Our target was the ATP-dependent Clp protease adapter protein ClpS from Sutterella, possibly just one domain of it.

Target sequence: MTVDSSCGTAAEKERGEERSPDRWMVVFLNDDYTPFDWVIDVLIRIFERTPVDAMTVTRSVHQQGRGIAGVYPRVKALRLVAKCMSEARRDGYPFTCIAVPAEGGGLSL

Starting binder sequence: MERERYLRYFEREYERYLNELRPLIRRKSPKADDESKELFDFMLELVPKMYERSIRIAKNNPPDEVPSFLRRFRTLVRYFLRAIEEIQ

In silico complex, binder last:
């Protein structure tokens, strides 16, 4: 559900006369190779989550295949994704995260 | 030997878990709500698995890769101690 999971509300967004949503959701995607301690550390350092929140998100990634790292303004969300992905590749992990519009919390990825 | 020194560092961090984190979780978990109990169970499961993984890495990989895993394991234990304080 990487690209097409946003369907269902696209028609309303197309009729909206306003600019792109200001709020963007960063979503972490599970894989079998990235260690959980790395994910927890990234959530705390890059995404500024508390230790409890970081553990909750990490469990969600493991158990449900994905988890919400946070919600940010668009430019910040994209910058945080780029930093996180860069660190993952530096450390040799296939970890993937993406930023998607936050549509009032109606879509889950 | 450099490898043996790293193994002793991992053992020391694991003893911190056994002596500090694990007893603290066991004291708090009976009084916690269900969501917090699940997080405590997650900690109790994860730390030993990461220790075992770290020992395997230290024994089977070039020594220059080992320090980063030690730092991450040490950081994990410290994050969990902080999380327990948040849960109250």
């Amino acid at each position: 559900m990487t690209v097409d999971s946003s369907c269902g509300t696209a028609a309303e967004k197309e009729r909206g006369e306003e600019r792109s949503p200001d709020r963007w959701m960063v979503v972490f995607l599970n894989d079998d190779y990235t260690p959980f301690d790395w994910v927890i550390d990234v959530l705390i350092r890059i995404f500024e989550r508390t230790p409890v929140d970081a553990m909750t998100v990490t469990r969600s990634v493991h158990q449900q295949g994905r988890g919400i790292a946070g919600v940010y303004p668009r430019v910040k969300a994209l910058r945080l994704v780029a930093k996180c992905m860069s660190e993952a590749r530096r450390d040799g992990y296939p970890f993937t995260c993406i930023a998607v519009p936050a549509e009032g919390g109606g879509l889950s990825l | 030997m450099e490898r043996e020194r790293y193994l002793r560092y991992f053992e020391r961090e694991y003893e911190r878990y056994l002596n500090e984190l694990r007893p603290l979780i066991r004291r708090k978990s009976p009084k916690a709500d269900d969501e917090s109990k699940e997080l405590f169970d997650f900690m109790l499961e994860l730390v030993p698995k990461m220790y075992e993984r770290s020992i395997r890495i230290a024994k089977n990989n070039p020594p220059d890769e080992v320090p980063s895993f030690l730092r991450r394991f040490r950081t994990l234990v410290r994050y969990f101690l902080r999380a327990i304080e948040e849960i109250q």

Every structure and every change in binding I describe is a computational model's prediction, not something anyone observed.

The first step took Tyr79, in the binder's third helix, and made the mutation Tyr79Ala. In the parent, which here was the starting design, that tyrosine lay against Ile40, Asp41 and Ile44 of the target and hydrogen-bonded to Asp41. What happens when nearly all of that side chain goes? The mutation is predicted to be harmless, with no real change in binding, and the parent stayed as it was. Ala79 touched only the target's Pro51. Meanwhile the binder's Arg71 formed a salt bridge with Asp41, though it also came near the like-charged Arg45. That new charge pairing may have offset the lost tyrosine contacts.

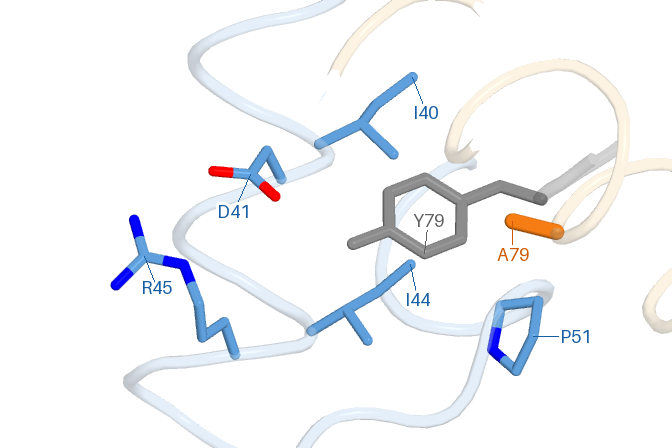
Close-up of Tyr79Ala, with the old side chain in gray, the new one in orange and the target's Ile40, Asp41, Ile44, Arg45 and Pro51 in blue. These views use one predicted model apiece and draw its polar contacts as dashes; a bond that most other predictions lack is treated as absent in the text.

Next came Ala83Glu, on the same helix and the same parent. Ala83 was a small residue resting against the target's Pro51, Val52 and Met55. The mutation put a longer, negatively charged side chain there. It is expected to hurt, and badly, so it was not kept. The model gave no trustworthy placement for the complex, so there are no new contacts to read. A likely reason is that a bulky charge is a poor match for a surface made of proline, valine and methionine.

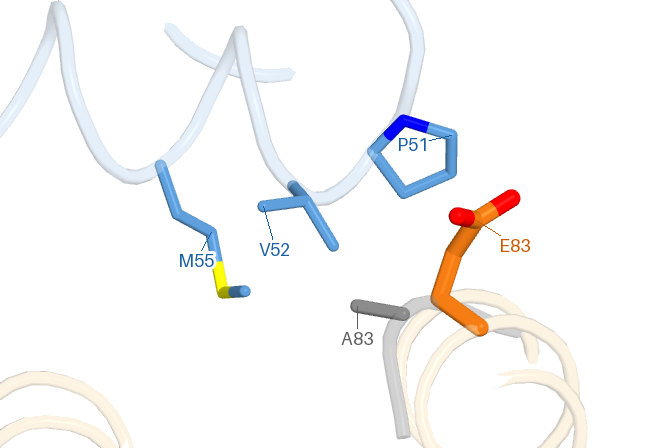
Close-up of Ala83Glu, the variant laid onto the earlier design's pose, with the target's Pro51, Val52 and Met55.

We then moved to the binder's second helix, and to Leu39Ala. Leu39 had one listed contact, with the target's Met55, and alanine keeps the greasy character but gives up most of the size. The predicted effect is strongly negative, and the parent was retained. Again the model could not settle on a reliable arrangement. The inference I would draw is that alanine was too small to replace leucine's hydrophobic contact with Met55.

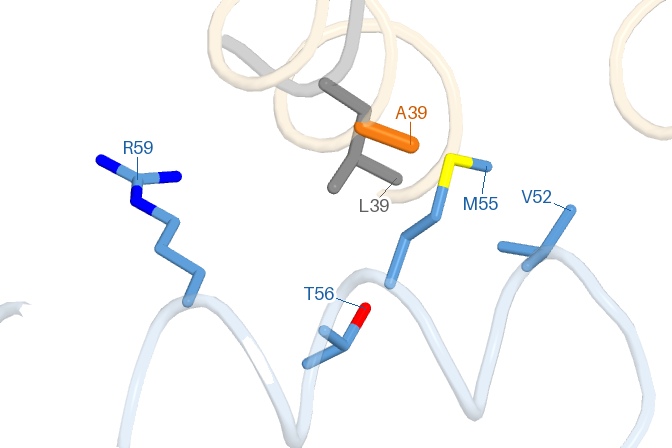
Close-up of Leu39Ala, with the target's Val52, Met55, Thr56 and Arg59.

The following step was Arg72Lys, back on the third helix. The parent's Arg72 was busy: a salt bridge with the target's Asp37, contact with Trp38 and a hydrogen bond to Tyr93. Lysine keeps the positive charge but is a different shape. In this background the swap is predicted to be harmless, making no real difference, and it was not carried forward. Yet Lys72 held no lasting contact with the target. The contacts alone would have suggested a loss, so they do not explain this result.

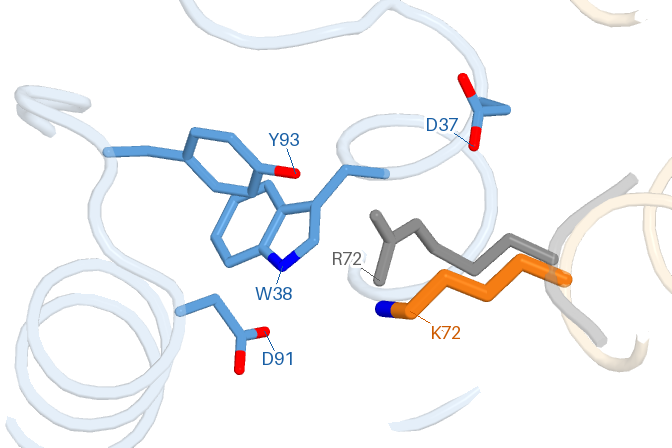
Close-up of Arg72Lys, with the target's Asp37, Trp38, Asp91 and Tyr93.

One position along, we tried Phe73Leu. Phe73 made only slight contact with the target's Asp37, so this traded one hydrophobic side chain for a smaller one at the margin of the interface. No shift in binding is predicted, and the parent stayed. Leu73 lost even that slight contact. The simplest reading is that there was little interaction here to lose.

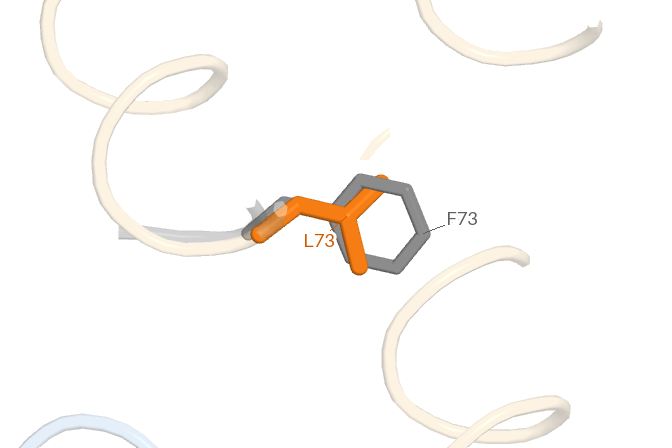
Close-up of Phe73Leu, where no target residue is close enough to be drawn.

Then came Thr75Val, also on the third helix. Thr75 just reached the target's Asp41, and valine is similar in size but lacks the hydroxyl group. The mutation is predicted to be harmless, neither gain nor loss, and we left the parent alone. Val75 made the same marginal contact with Asp41, while the binder's Phe42 picked up a contact with Met55. An uncharged side chain of this size probably has little to offer an aspartate, with or without the hydroxyl.

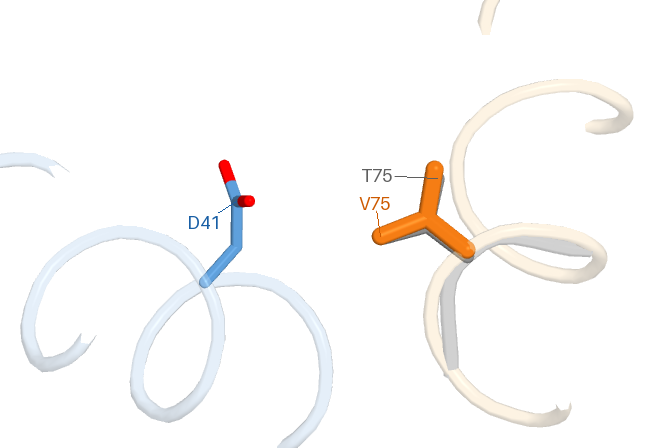
Close-up of Thr75Val, with the target's Asp41.

In the next step we turned to Pro48 on the second helix, which had no lasting contact with the target, and made Pro48Glu. This one is expected to help, a plain gain, and Glu48 became part of the parent from here on. The new side chain did not settle against the target either, so the interface contacts do not account for the improvement. One possible reason lies within the binder: glutamate generally suits a helix better than proline does.

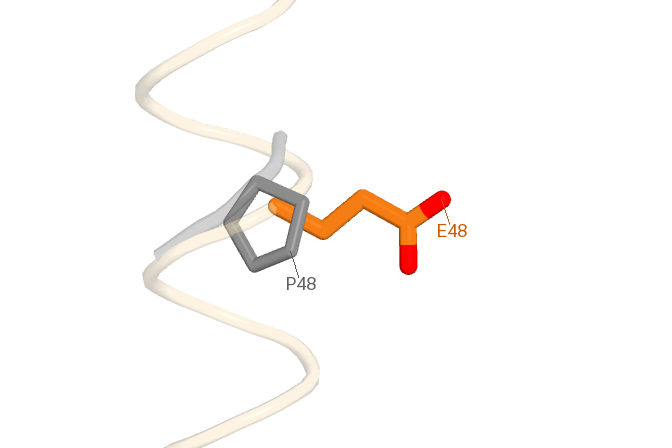
Close-up of Pro48Glu, where no target residue is close enough to be drawn.

With Glu48 in place, we tested Phe42Glu. In this parent, Phe42 lay against the target's Thr58 and Arg59. On paper, a glutamate might have been drawn to that arginine. A large predicted loss followed instead, and Phe42 stayed. The model offered no dependable pose, so we cannot say where Glu42 would sit. Presumably the possible attraction to Arg59 did not make up for losing a large aromatic surface.

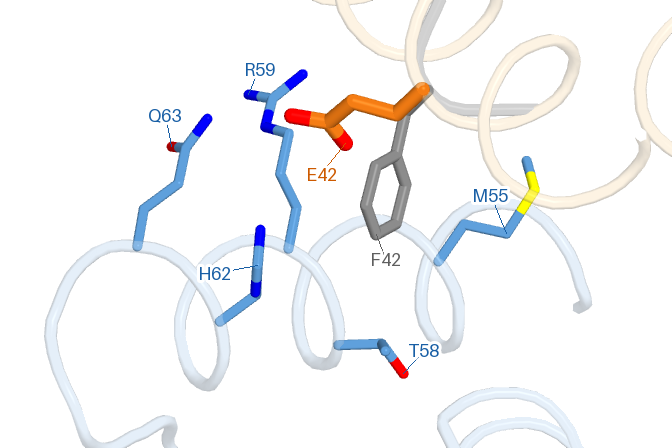
Close-up of Phe42Glu, the variant laid onto the earlier design's pose, with the target's Met55, Thr58, Arg59, His62 and Gln63.

Further along the second helix sat Met50, resting against the target's Asp37. The mutation was Met50Asn, a flexible hydrophobic side chain exchanged for a shorter polar one. It is predicted to be harmless, with binding about level, and the parent did not change. Asn50 formed a hydrogen bond to Asp37, and the binder's Phe42 gained contact with His62. The polar link plausibly balanced the methionine contact it replaced.

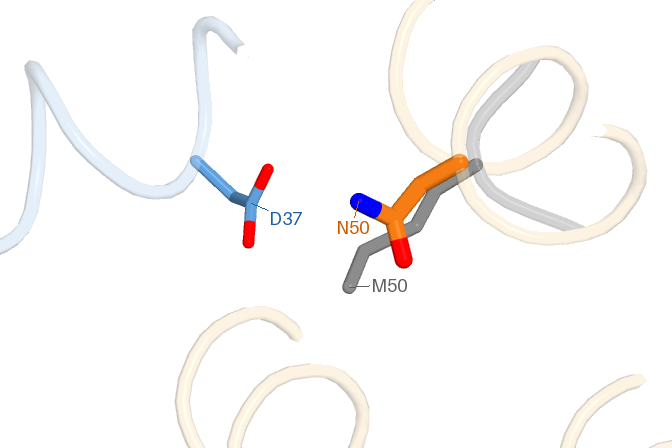
Close-up of Met50Asn, with the target's Asp37.

Arg82 on the third helix was next, with Arg82Tyr. The parent's arginine lay against the target's Pro51, and an aromatic ring next to a proline is often a comfortable pairing. Here, though, the predicted effect is negative, a plain loss, and Arg82 was kept. Tyr82 still touched Pro51, so the listed contacts do not show what went wrong. Losing the positive charge is one candidate, but only a tentative one.

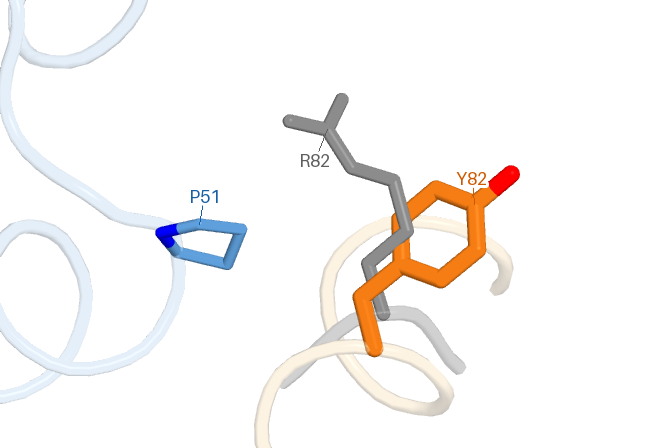
Close-up of Arg82Tyr, with the target's Pro51.

We then returned to position 75, this time with Thr75Arg. The threonine still made only marginal contact with the target's Asp41, and the mutation brought in both length and positive charge. A plain predicted gain came out of it, so Arg75 joined Glu48 in the parent. Arg75 lay against Asp41 and formed a salt bridge with it. Opposite charges are the likely reason, and the comparison with valine fits: Val75 touched the same aspartate without changing the prediction.

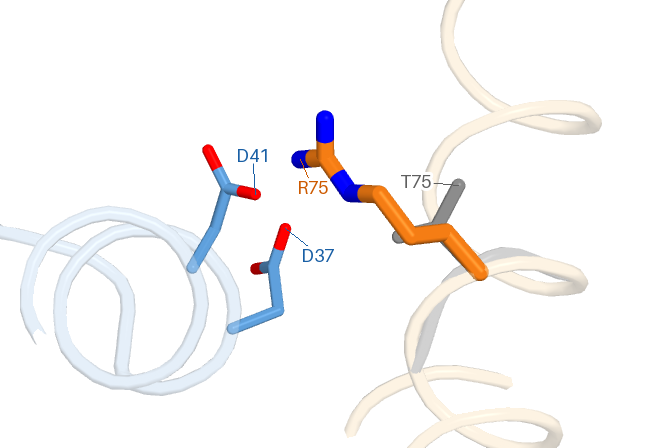
Close-up of Thr75Arg, with the target's Asp37 and Asp41.

That new arginine made it worth repeating Arg72Lys. In the updated parent, Arg72 still held its salt bridge with the target's Asp37. This time the mutation is expected to hurt, by a plain margin, and Arg72 remained. As before, Lys72 kept no lasting contact with the target; in addition, Arg75 lost some of its contact with Asp41. The same swap had been neutral earlier, so the cost seems to depend on the surrounding residues, perhaps because the neighboring arginine was disturbed too.

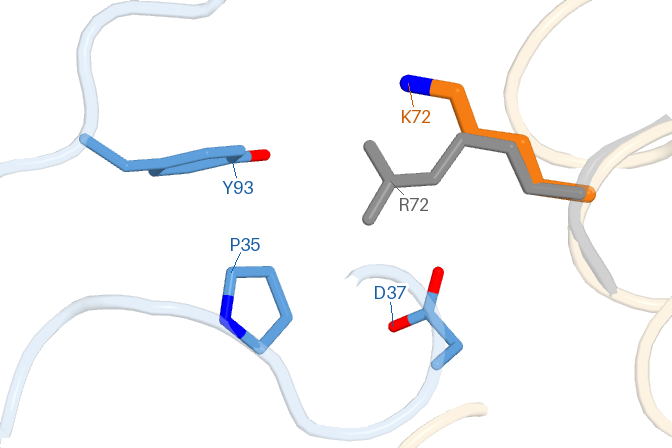
Close-up of Arg72Lys in the updated parent, with the target's Pro35, Asp37 and Tyr93.

Leu76 was the next residue, and Leu76Phe the mutation. The parent's leucine sat against the target's Asp37, on the same helix as the two arginines. Phenylalanine is bigger, and could reach more of the surface. It is predicted to be harmful, again plainly, and leucine was kept. Phe76 did touch both Asp37 and Ile40, but Arg75 lost contact with Asp41, and the binder's Phe80 lost contact with Ile40. The larger ring may have gained its contact at its neighbors' expense.

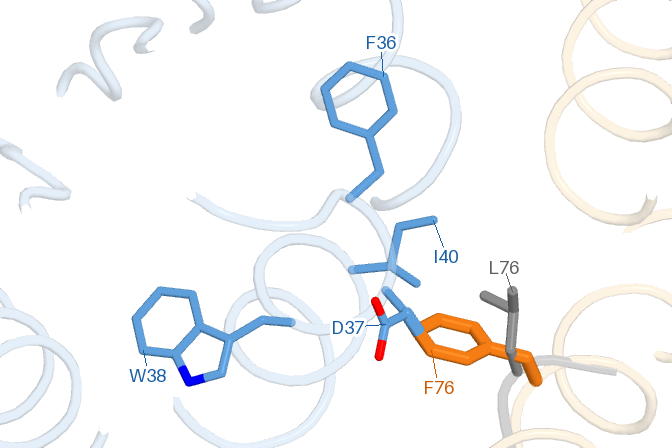
Close-up of Leu76Phe, with the target's Phe36, Asp37, Trp38 and Ile40.

A subtler exchange followed on the second helix: Leu46Ile, which keeps the same atoms but branches them differently. Leu46 lay against the target's Phe36. The mutation is expected to help, another plain gain, and Ile46 entered the parent beside Glu48 and Arg75. Ile46 touched Phe36 and also Asp37. Elsewhere the picture was mixed: Phe42 gained Phe36, and Arg72 gained Trp38 and Asp41, while Leu39 lost Met55, Arg75 lost some contact with Asp41 and Ala83 lost Pro51. The modest reading is that isoleucine's shape suited this spot a little better.

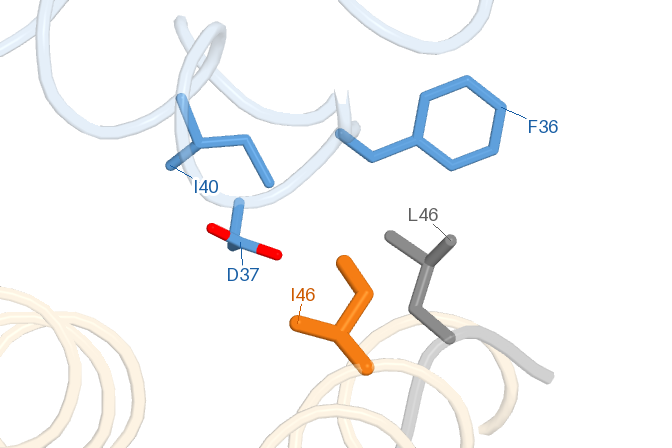
Close-up of Leu46Ile, with the target's Phe36, Asp37 and Ile40.

Could the same kind of change work at Met43, nearby on that helix? The mutation was Met43Ile, and the parent's methionine lay against the target's Met55. A large predicted loss was the answer, and Met43 stayed. Ile43 still touched Met55. The binder's Glu35 gained a hydrogen bond to Arg59 through its backbone, Leu39 regained Met55 and Leu76 reached Asp41; against that, Phe42 lost Met55, Arg72 lost Asp41 and Arg75 lost Arg45. This trade does not explain so large a drop.

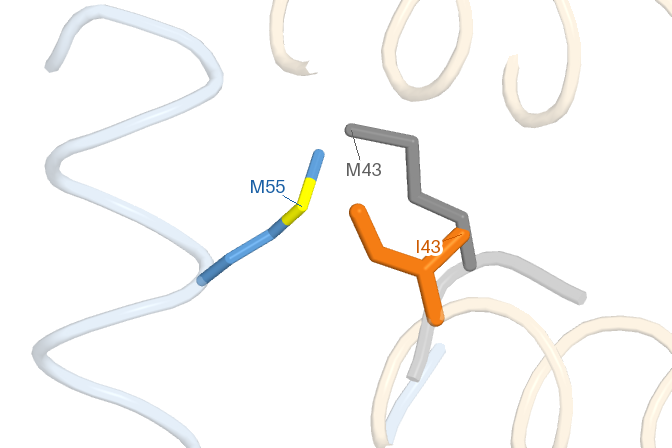
Close-up of Met43Ile, with the target's Met55.

The next step repeated Leu76Phe, now with Ile46 present. In this parent, Leu76 already touched both Asp37 and Ile40 of the target. The mutation is once more predicted to be harmful, a plain loss, and Leu76 was kept. Phe76 met the same two residues, so the ring gained no new partner. Leu39 and Ala83 both picked up Met55, and Ala83 also Pro51, but Phe42 lost Met55, and Arg72 lost Trp38 and Asp41. In both backgrounds, the extra bulk appears to have disturbed neighboring contacts.

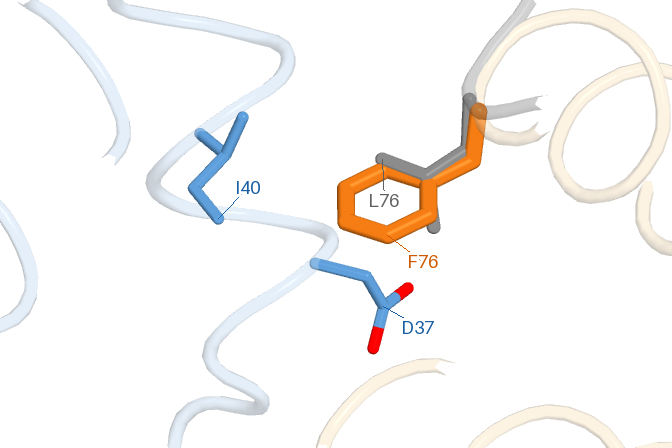
Close-up of Leu76Phe with Ile46 present, with the target's Asp37 and Ile40.

That was the last step. The overall best design was therefore the parent carrying Leu46Ile + Pro48Glu + Thr75Arg, with a large predicted gain over the starting binder.

Final binder sequence: MERERYLRYFEREYERYLNELRPLIRRKSPKADDESKELFDFMLEIVEKMYERSIRIAKNNPPDEVPSFLRRFRRLVRYFLRAIEEIQ

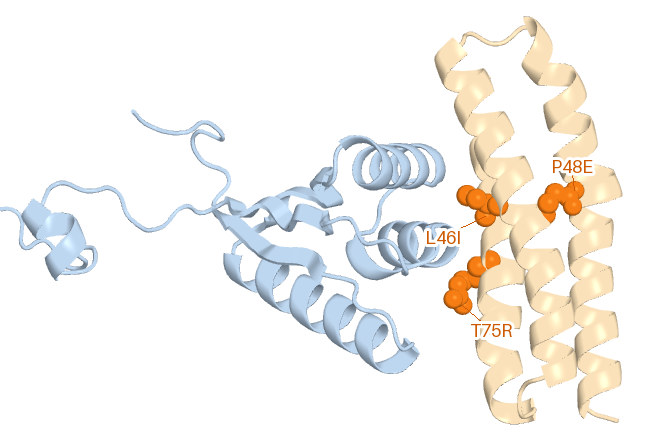
The whole final complex, with the target in pale blue, the binder in pale orange and the side chains that differ from the start as orange spheres.

So what does this target want from a binder? The predictions favor two helices that share the work. On the second, positions 39, 42, 43 and 46 face a largely greasy patch that includes the target's Phe36 and Met55. Leucine was favored over alanine at 39, phenylalanine over glutamate at 42, methionine over isoleucine at 43, and isoleucine over leucine at 46. Those last two results say that hydrophobic side chains are not interchangeable here, and that a good swap at one position need not carry over to another.

On the third helix, the predictions favor positive charge facing the target's Asp37 and Asp41. Arginine at 75 was the clearest case, since valine there did nothing. Arginine at 72 is the safer choice, though its advantage over lysine appeared only once Arg75 was present. Next to them, leucine at 76 was preferred to phenylalanine both times. Position 83 calls for something small and uncharged beside Pro51, Val52 and Met55, at least when the alternative is glutamate, and arginine at 82 was preferred to tyrosine for reasons the contacts leave open.

Some positions looked forgiving: 50 accepted asparagine, while 73 and 79 accepted leucine and alanine, though those two were tested only in the starting design. And position 48 is a reminder to look beyond the interface, because replacing its proline was predicted to help without any lasting contact with the target. What to avoid, on these predictions, is a negative charge in the greasy patch, a hydrophobic side chain cut short at 39, and extra bulk at 76 that crowds its neighbors.